Interviewer: A tyrosine on the target's first strand meets successive turns of the binder's second helix. The target is an AAA family ATPase from Bacillaceae: MIAPYVLGIDGLSRSGKTTFVSKLEHFFESSGYRTAIYHLDDYVEPRNRRYNTGHEEWVEYYFLQWDLEKVKKELLDQKSDAEIIVIEGVFLQRSEWREAFDQVVYLDCAQEVRFQRESAATQQNVKKFEDRYWKAERYYLERVRPVKMADYVIET

The starting design is a 68-residue minibinder: MLRIRVSRSYDGPGYSLTLEGEGRIRIHARFSEATLAYFEENPEISPEELLFRAVRDHREALERARAR

Co-folded model of the target and the binder:
Amino acid sequence: MIAPYVLGIDGLSRSGKTTFVSKLEHFFESSGYRTAIYHLDDYVEPRNRRYNTGHEEWVEYYFLQWDLEKVKKELLDQKSDAEIIVIEGVFLQRSEWREAFDQVVYLDCAQEVRFQRESAATQQNVKKFEDRYWKAERYYLERVRPVKMADYVIET
Amino acid sequence: MLRIRVSRSYDGPGYSLTLEGEGRIRIHARFSEATLAYFEENPEISPEELLFRAVRDHREALERARAR
């Protein structure tokens, strides 16, 4: 049995990852590959472990949204009969996870464009974006440098 | 719509892809000769199809390396 090929689709929130993966799946399936697709958002910690923890909000989003070792062991290194495993999510190229991927695609989309894709209700809470999401995203961009480190970069 | 033009890389094994129009794709991958011929005949291929073919070729190369 051949080990599965693990493909990462990395990109910040609202960068178009879900649509990209849906279209990509079409090509794998129509070509007869056994493909499994996983969405990192399905593996978040319970809210009481990632909100109102006493940490700054960006720390909660970047470091506490997922149990990093649990995700690695249970999702990224899982045993599978799939020929292709596709993982899509934010912050995929963090050092704790990067080695699990055979290749990573980064969907590069400007913050302004991504914010305009948020719902009107969500856009009204700019302070949450400033304190939680944008600070965490800036930390990722500066520390991990996903555009430089990805195998493929696609502008969206 | 992105259009893709294929060019040969002399920096090492593989080929470079050039995009025309809006958007950008950066790729450092080996493609089989069949895949490259396909790109030349289908310059308006989507980024998703391009990536599918890159992944397929890379997976096959890994399988050949393990068979040795």

How do they fit together?

Designer: That helix covers a largely hydrophobic target patch including the tyrosine, Tyr5, along with Phe20, Phe27 and Phe28. A binder loop follows the target strand from Tyr152 to Glu155. All structures and outcomes here are computed, with no binding measured.

Interviewer: Are the binder mutations E49R, F52L and H58N an upgrade?

Designer: No, a large predicted downgrade, with no reliable placement. Binder Glu49 originally touches target Phe27, binder Phe52 sits among aromatic rings, and binder His58 hydrogen-bonds to target Tyr5. Any of these changes could be responsible.

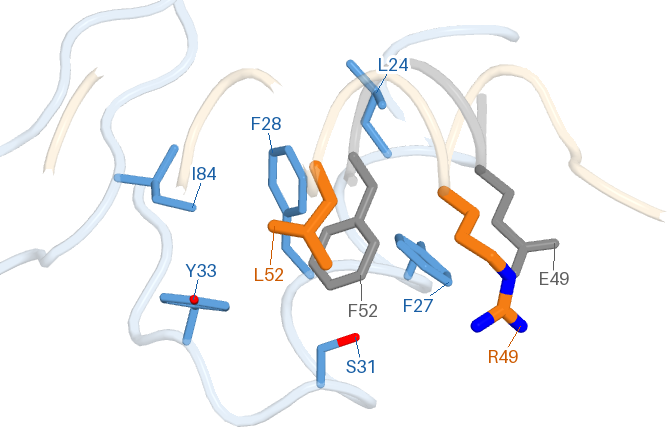
F52L and E49R near target Phe27, Phe28 and Tyr33, with old side chains gray, new ones orange and target residues blue. The close-ups each come from a single predicted structure, whose polar contacts are dashed; only those that persist from model to model count as bonds in the text.

Interviewer: Gain, loss or no change from F52A with H58A?

Designer: A predicted loss. Binder Ala52 retains target Phe27 and Phe28 but loses Ser31 and Tyr33. Binder Ala58 only grazes target Tyr5, which binder Leu62 leaves. New contacts from binder Arg59 and Glu60 to target Tyr33 apparently cannot compensate.

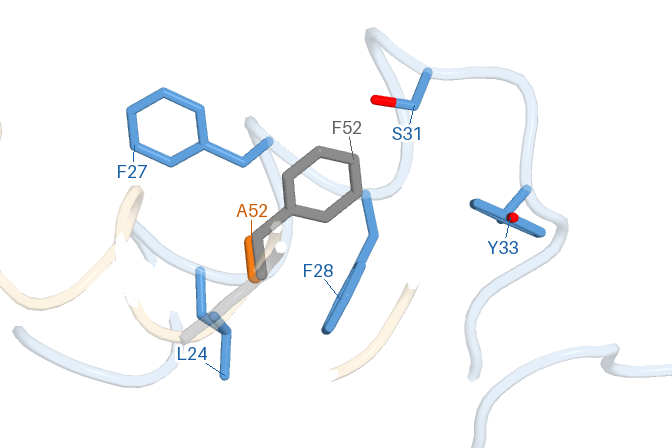
F52A beside target Phe27, Phe28, Ser31 and Tyr33.

Interviewer: R26N, E48M and V55A: keep or toss?

Designer: Toss; predicted binding worsens sharply, and the fit becomes uncertain. Asparagine may miss binder Arg26's hydrogen bonds to the target backbone at Val147 and Ala150. Methionine removes a charge beside target Lys23, and alanine offers target Leu7 less surface.

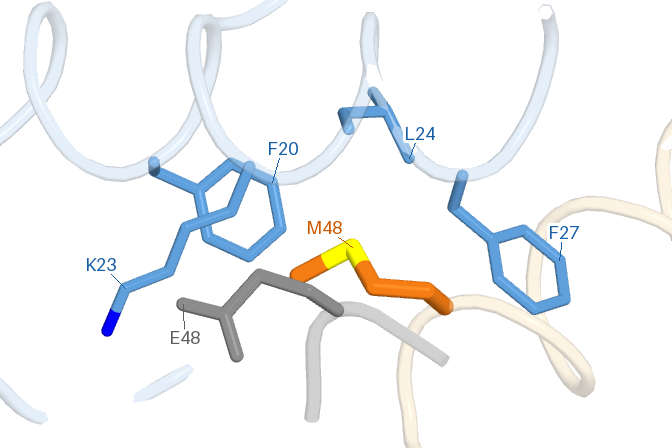
E48M beside target Phe20, Lys23 and Phe27.

Interviewer: Would the H58L, L62V variant outcompete the working design?

Designer: No, it is expected to lose badly, with no settled pose. Both original residues touch target Tyr5; leucine cannot make histidine's hydrogen bond, and valine may fall short.

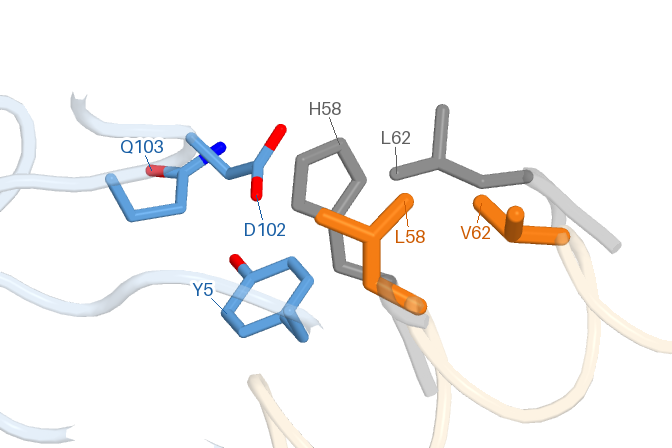
H58L and L62V near target Tyr5 and Gln103.

Interviewer: Are P47W, A54Q and H58W an upgrade?

Designer: No, a steep predicted downgrade. The original residues lie against target Ile154, Tyr152 and Tyr5, respectively. Every replacement is bigger, suggesting crowding, though no dependable structure shows it.

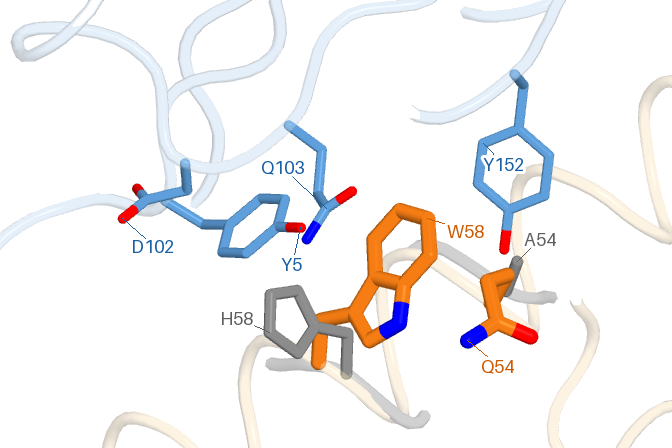
H58W and A54Q near target Tyr5 and Tyr152.

Interviewer: Gain or loss from E48K, R56Q and H58N?

Designer: A heavy predicted loss, with docking unresolved. Lysine might repel target Lys23, while the shorter amides might weaken contacts with target Tyr33 and Tyr5.

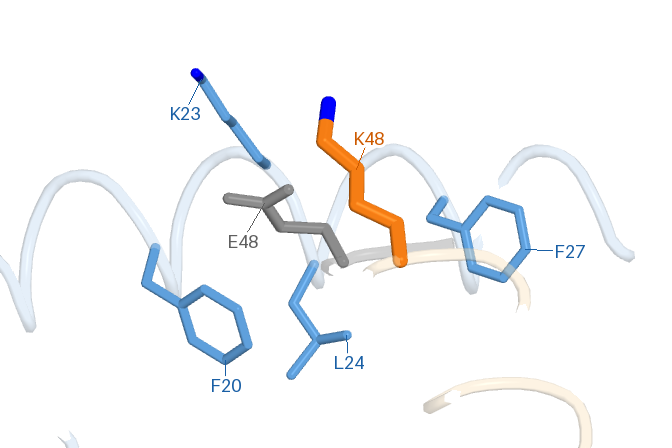
E48K beside target Phe20, Lys23 and Phe27.

Interviewer: Keep or toss R26D, E49F and R59N?

Designer: Toss; modelled binding falls greatly, and no clear pose emerges. Aspartate cannot donate binder Arg26's side-chain hydrogen bonds, and asparagine cannot form binder Arg59's salt bridge with target Glu83. Added bulk beside target Phe27 may also matter.

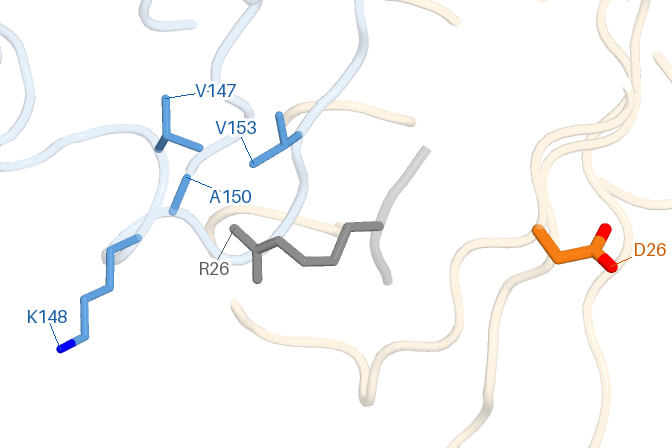
R26D overlaid on the earlier design's pose, near target Val147 and Ala150.

Interviewer: Would P47M, E49L and V55I beat the working design?

Designer: No, that variant is predicted to trail far behind, without a credible placement. The originals touch target Ile154, Phe27 and Leu7, respectively. Hydrophobic replacements look reasonable there, so the contacts leave this unexplained.

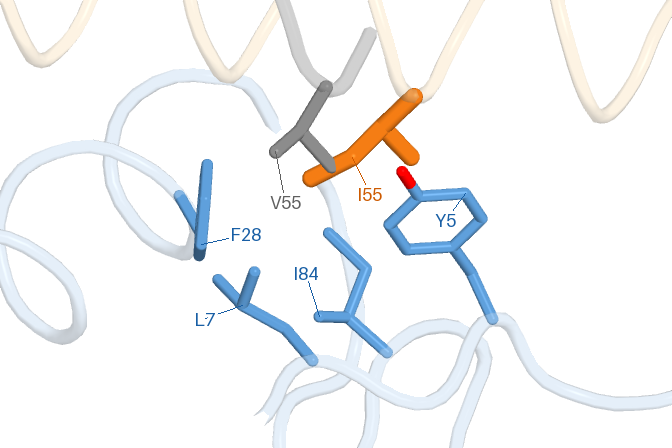
V55I beside target Tyr5, Leu7 and Phe28.

Interviewer: Is E48Y with E63M an upgrade?

Designer: Probably a downgrade, as modelled. Binder Tyr48 keeps glutamate's neighbors, but binder Met63 scarcely reaches target Ile2. Binder Arg26 loses its bond to target Val147 and its packing against Val153, and binder Pro47 leaves target Ile154, suggesting a looser fit along the strand.

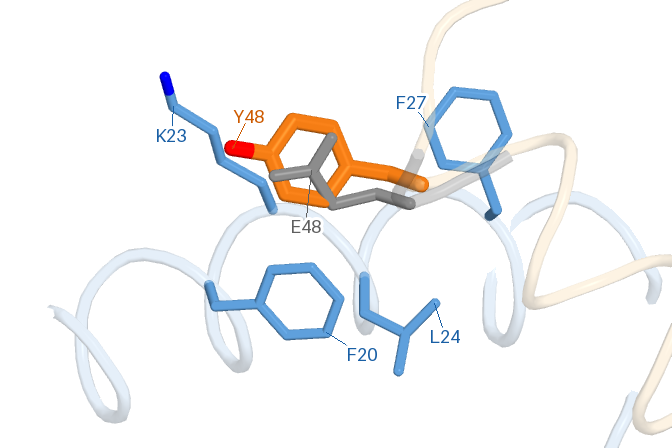
E48Y beside target Phe20, Lys23 and Phe27.

Interviewer: Gain, loss or no change from I25T, R53Y and H58A?

Designer: A predicted gain, so this replaces the start as the working design. Binder Thr25 still touches target Ile154 and adds a hydrogen bond to target Glu155's backbone. Binder Ala58 gives up the bond to target Tyr5, and binder Tyr53 makes no lasting contact. No single mutation can take the credit.

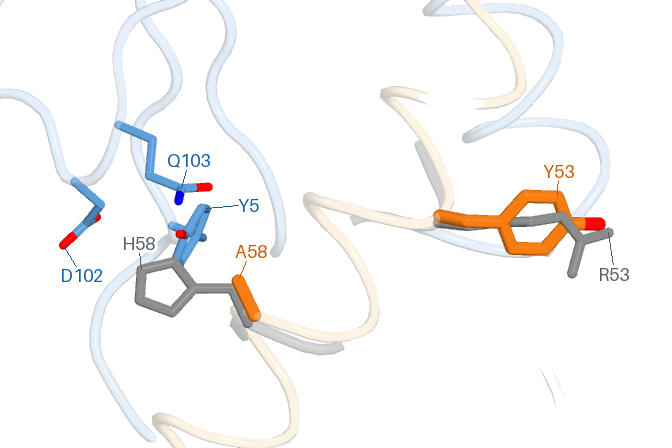
H58A and R53Y, shown with target Tyr5 and Gln103.

Interviewer: E22N with F52L: keep or toss?

Designer: Toss; predicted binding drops steeply, leaving the pose undetermined. Binder Glu22 only brushes target Glu155, so suspicion falls on losing binder Phe52's ring among the target's aromatics.

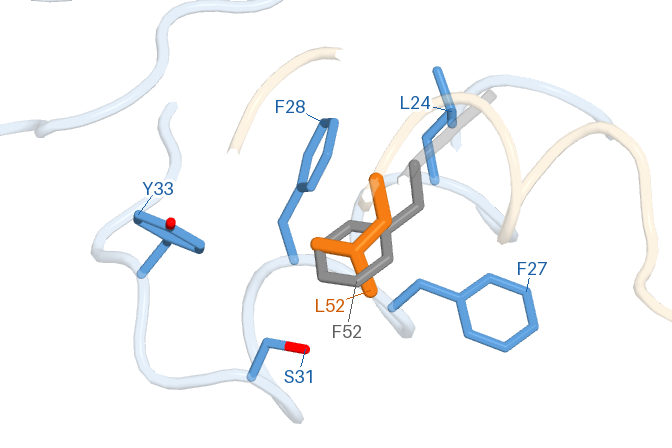
F52L beside target Phe27, Phe28 and Tyr33.

Interviewer: Would the T25I, T35S variant outcompete the working design?

Designer: Yes, plausibly, by the prediction, and both mutations carry forward. Binder Ile25 stays against target Ile154 without threonine's hydrogen bond, while binder Arg24 gains a backbone bond to target Glu155, perhaps improving the pairing. Binder Arg59 also reaches target Tyr33. Binder Ser35 has no steady contact but may contribute.

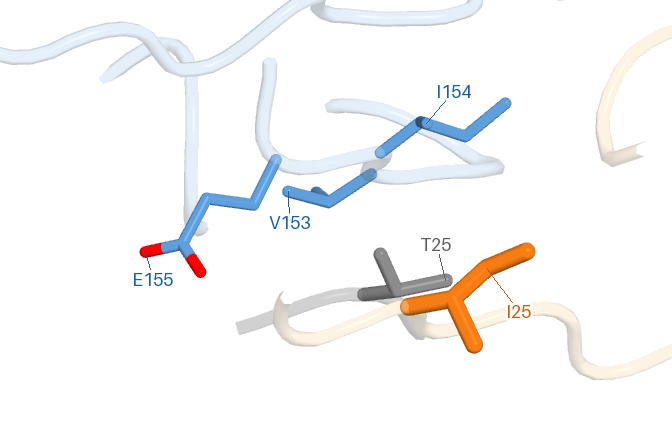
T25I beside target Val153, Ile154 and Glu155.

Interviewer: Are P13R, H28D and A58H an upgrade?

Designer: Yes, a predicted upgrade, and the new working design. Binder His58 again hydrogen-bonds to target Tyr5 and rests against Gln103, while binder Ile27 and Ala29 gain target Ile154 and Tyr152, respectively. Histidine plausibly helps, though binder Arg13, without steady contact, and Asp28, marginal like its predecessor, could act indirectly.

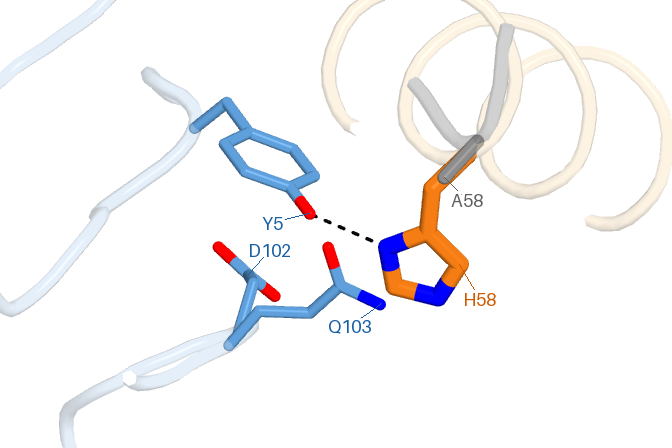
A58H beside target Tyr5, Asp102 and Gln103.

Interviewer: Gain or loss from E49Y, F52Y and V55M?

Designer: A large computed loss, with no trustworthy complex. The originals already nestle against target Phe27 or Phe28, so larger side chains may overfill that patch.

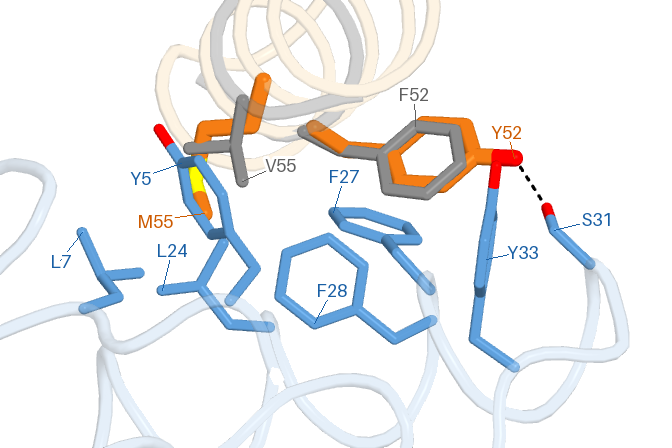
F52Y and V55M near target Leu7, Phe27 and Phe28.

Interviewer: Keep or toss R26F with R59M?

Designer: Toss; expected binding is much weaker. Binder Phe26 loses arginine's hydrogen bonds and merely skims target Val153, while binder Ile27 leaves target Ile154. Binder Met59 keeps target Tyr5 but trades the Glu83 salt bridge for Tyr33 and Ile84. Hydrophobic surface seems a poor substitute for these polar links.

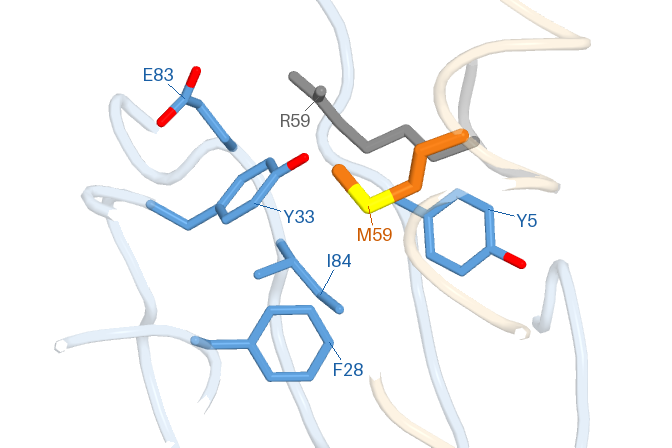
R59M beside target Tyr5, Tyr33, Glu83 and Ile84.

Interviewer: Would R24K, L51K and R59F outcompete the working design?

Designer: No, that variant is predicted to lose heavily, its position unresolved. Lysine probably buries a charge where binder Leu51 meets target Phe20, Leu24, Val105 and Tyr152. Phenylalanine cannot form the bridge to target Glu83, and binder Arg24's current salt bridge with target Asp108 may suffer.

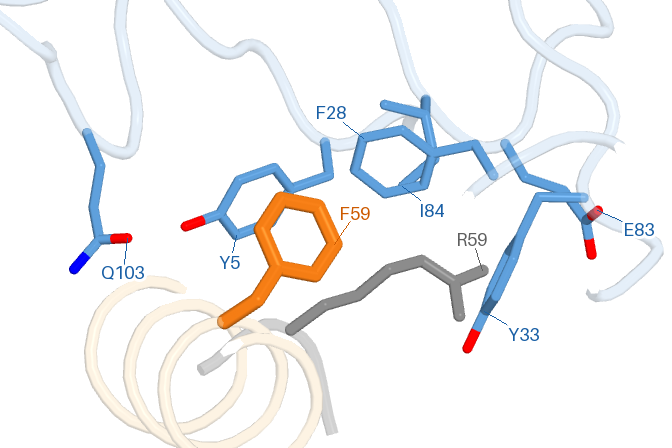
R59F overlaid on the earlier design's pose, near target Tyr5 and Glu83.

Interviewer: Are V55S, R56Q and R59K an upgrade?

Designer: No, a severe predicted downgrade, lacking a convincing fit. Polar serine may poorly suit valine's place against target Leu7 and Phe28, while the arginine replacements may not reach target Tyr33 and Glu83.

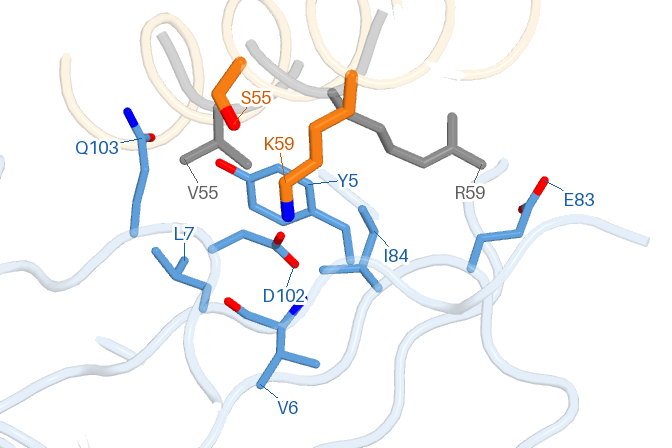
V55S and R59K overlaid on the earlier design's pose, near target Tyr5, Leu7 and Glu83.

Interviewer: Which design is best overall?

Designer: The working design, carrying P13R, H28D, T35S and R53Y: MLRIRVSRSYDGRGYSLTLEGEGRIRIDARFSEASLAYFEENPEISPEELLFYAVRDHREALERARAR

It is predicted to be far better than the start, with a confidently modelled interface. None of these mutations makes substantial target contact, so direct contacts do not explain the improvement; they may favor the binder's bound shape.

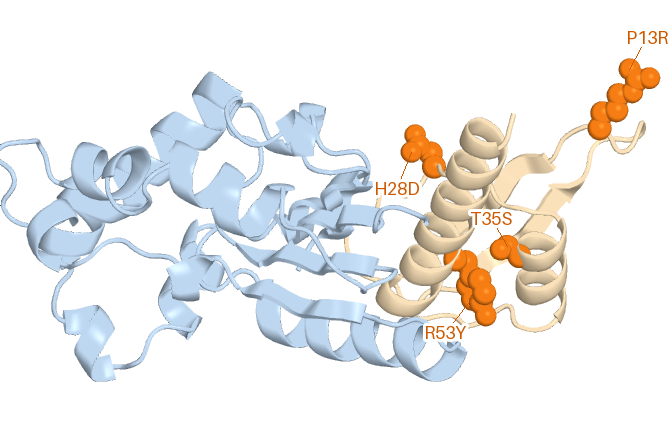
The final complex, target pale blue and binder pale orange, with side chains differing from the start as orange spheres.

Interviewer: What does this target want from a binder?

Designer: The predictions favor a loop paired with the target strand at Val153 and Glu155. Binder Ile25 and Ile27 cover target Ile154, binder Arg26 donates hydrogen bonds to the target backbone, and binder Arg24 pairs with target Asp108. On the binder helix, they favor hydrophobic Leu51, aromatic Phe52 and compact Val55. Around those, binder Glu48 neighbors target Lys23, binder Arg59 bridges to target Glu83, and binder His58 bonds to target Tyr5, though alanine there is sometimes tolerated.

Because the mutations come in groups, individual preferences remain inferences. The predictions disfavor resizing the central hydrophobic side chains, making them polar or charged, and replacing binder Arg26 or Arg59.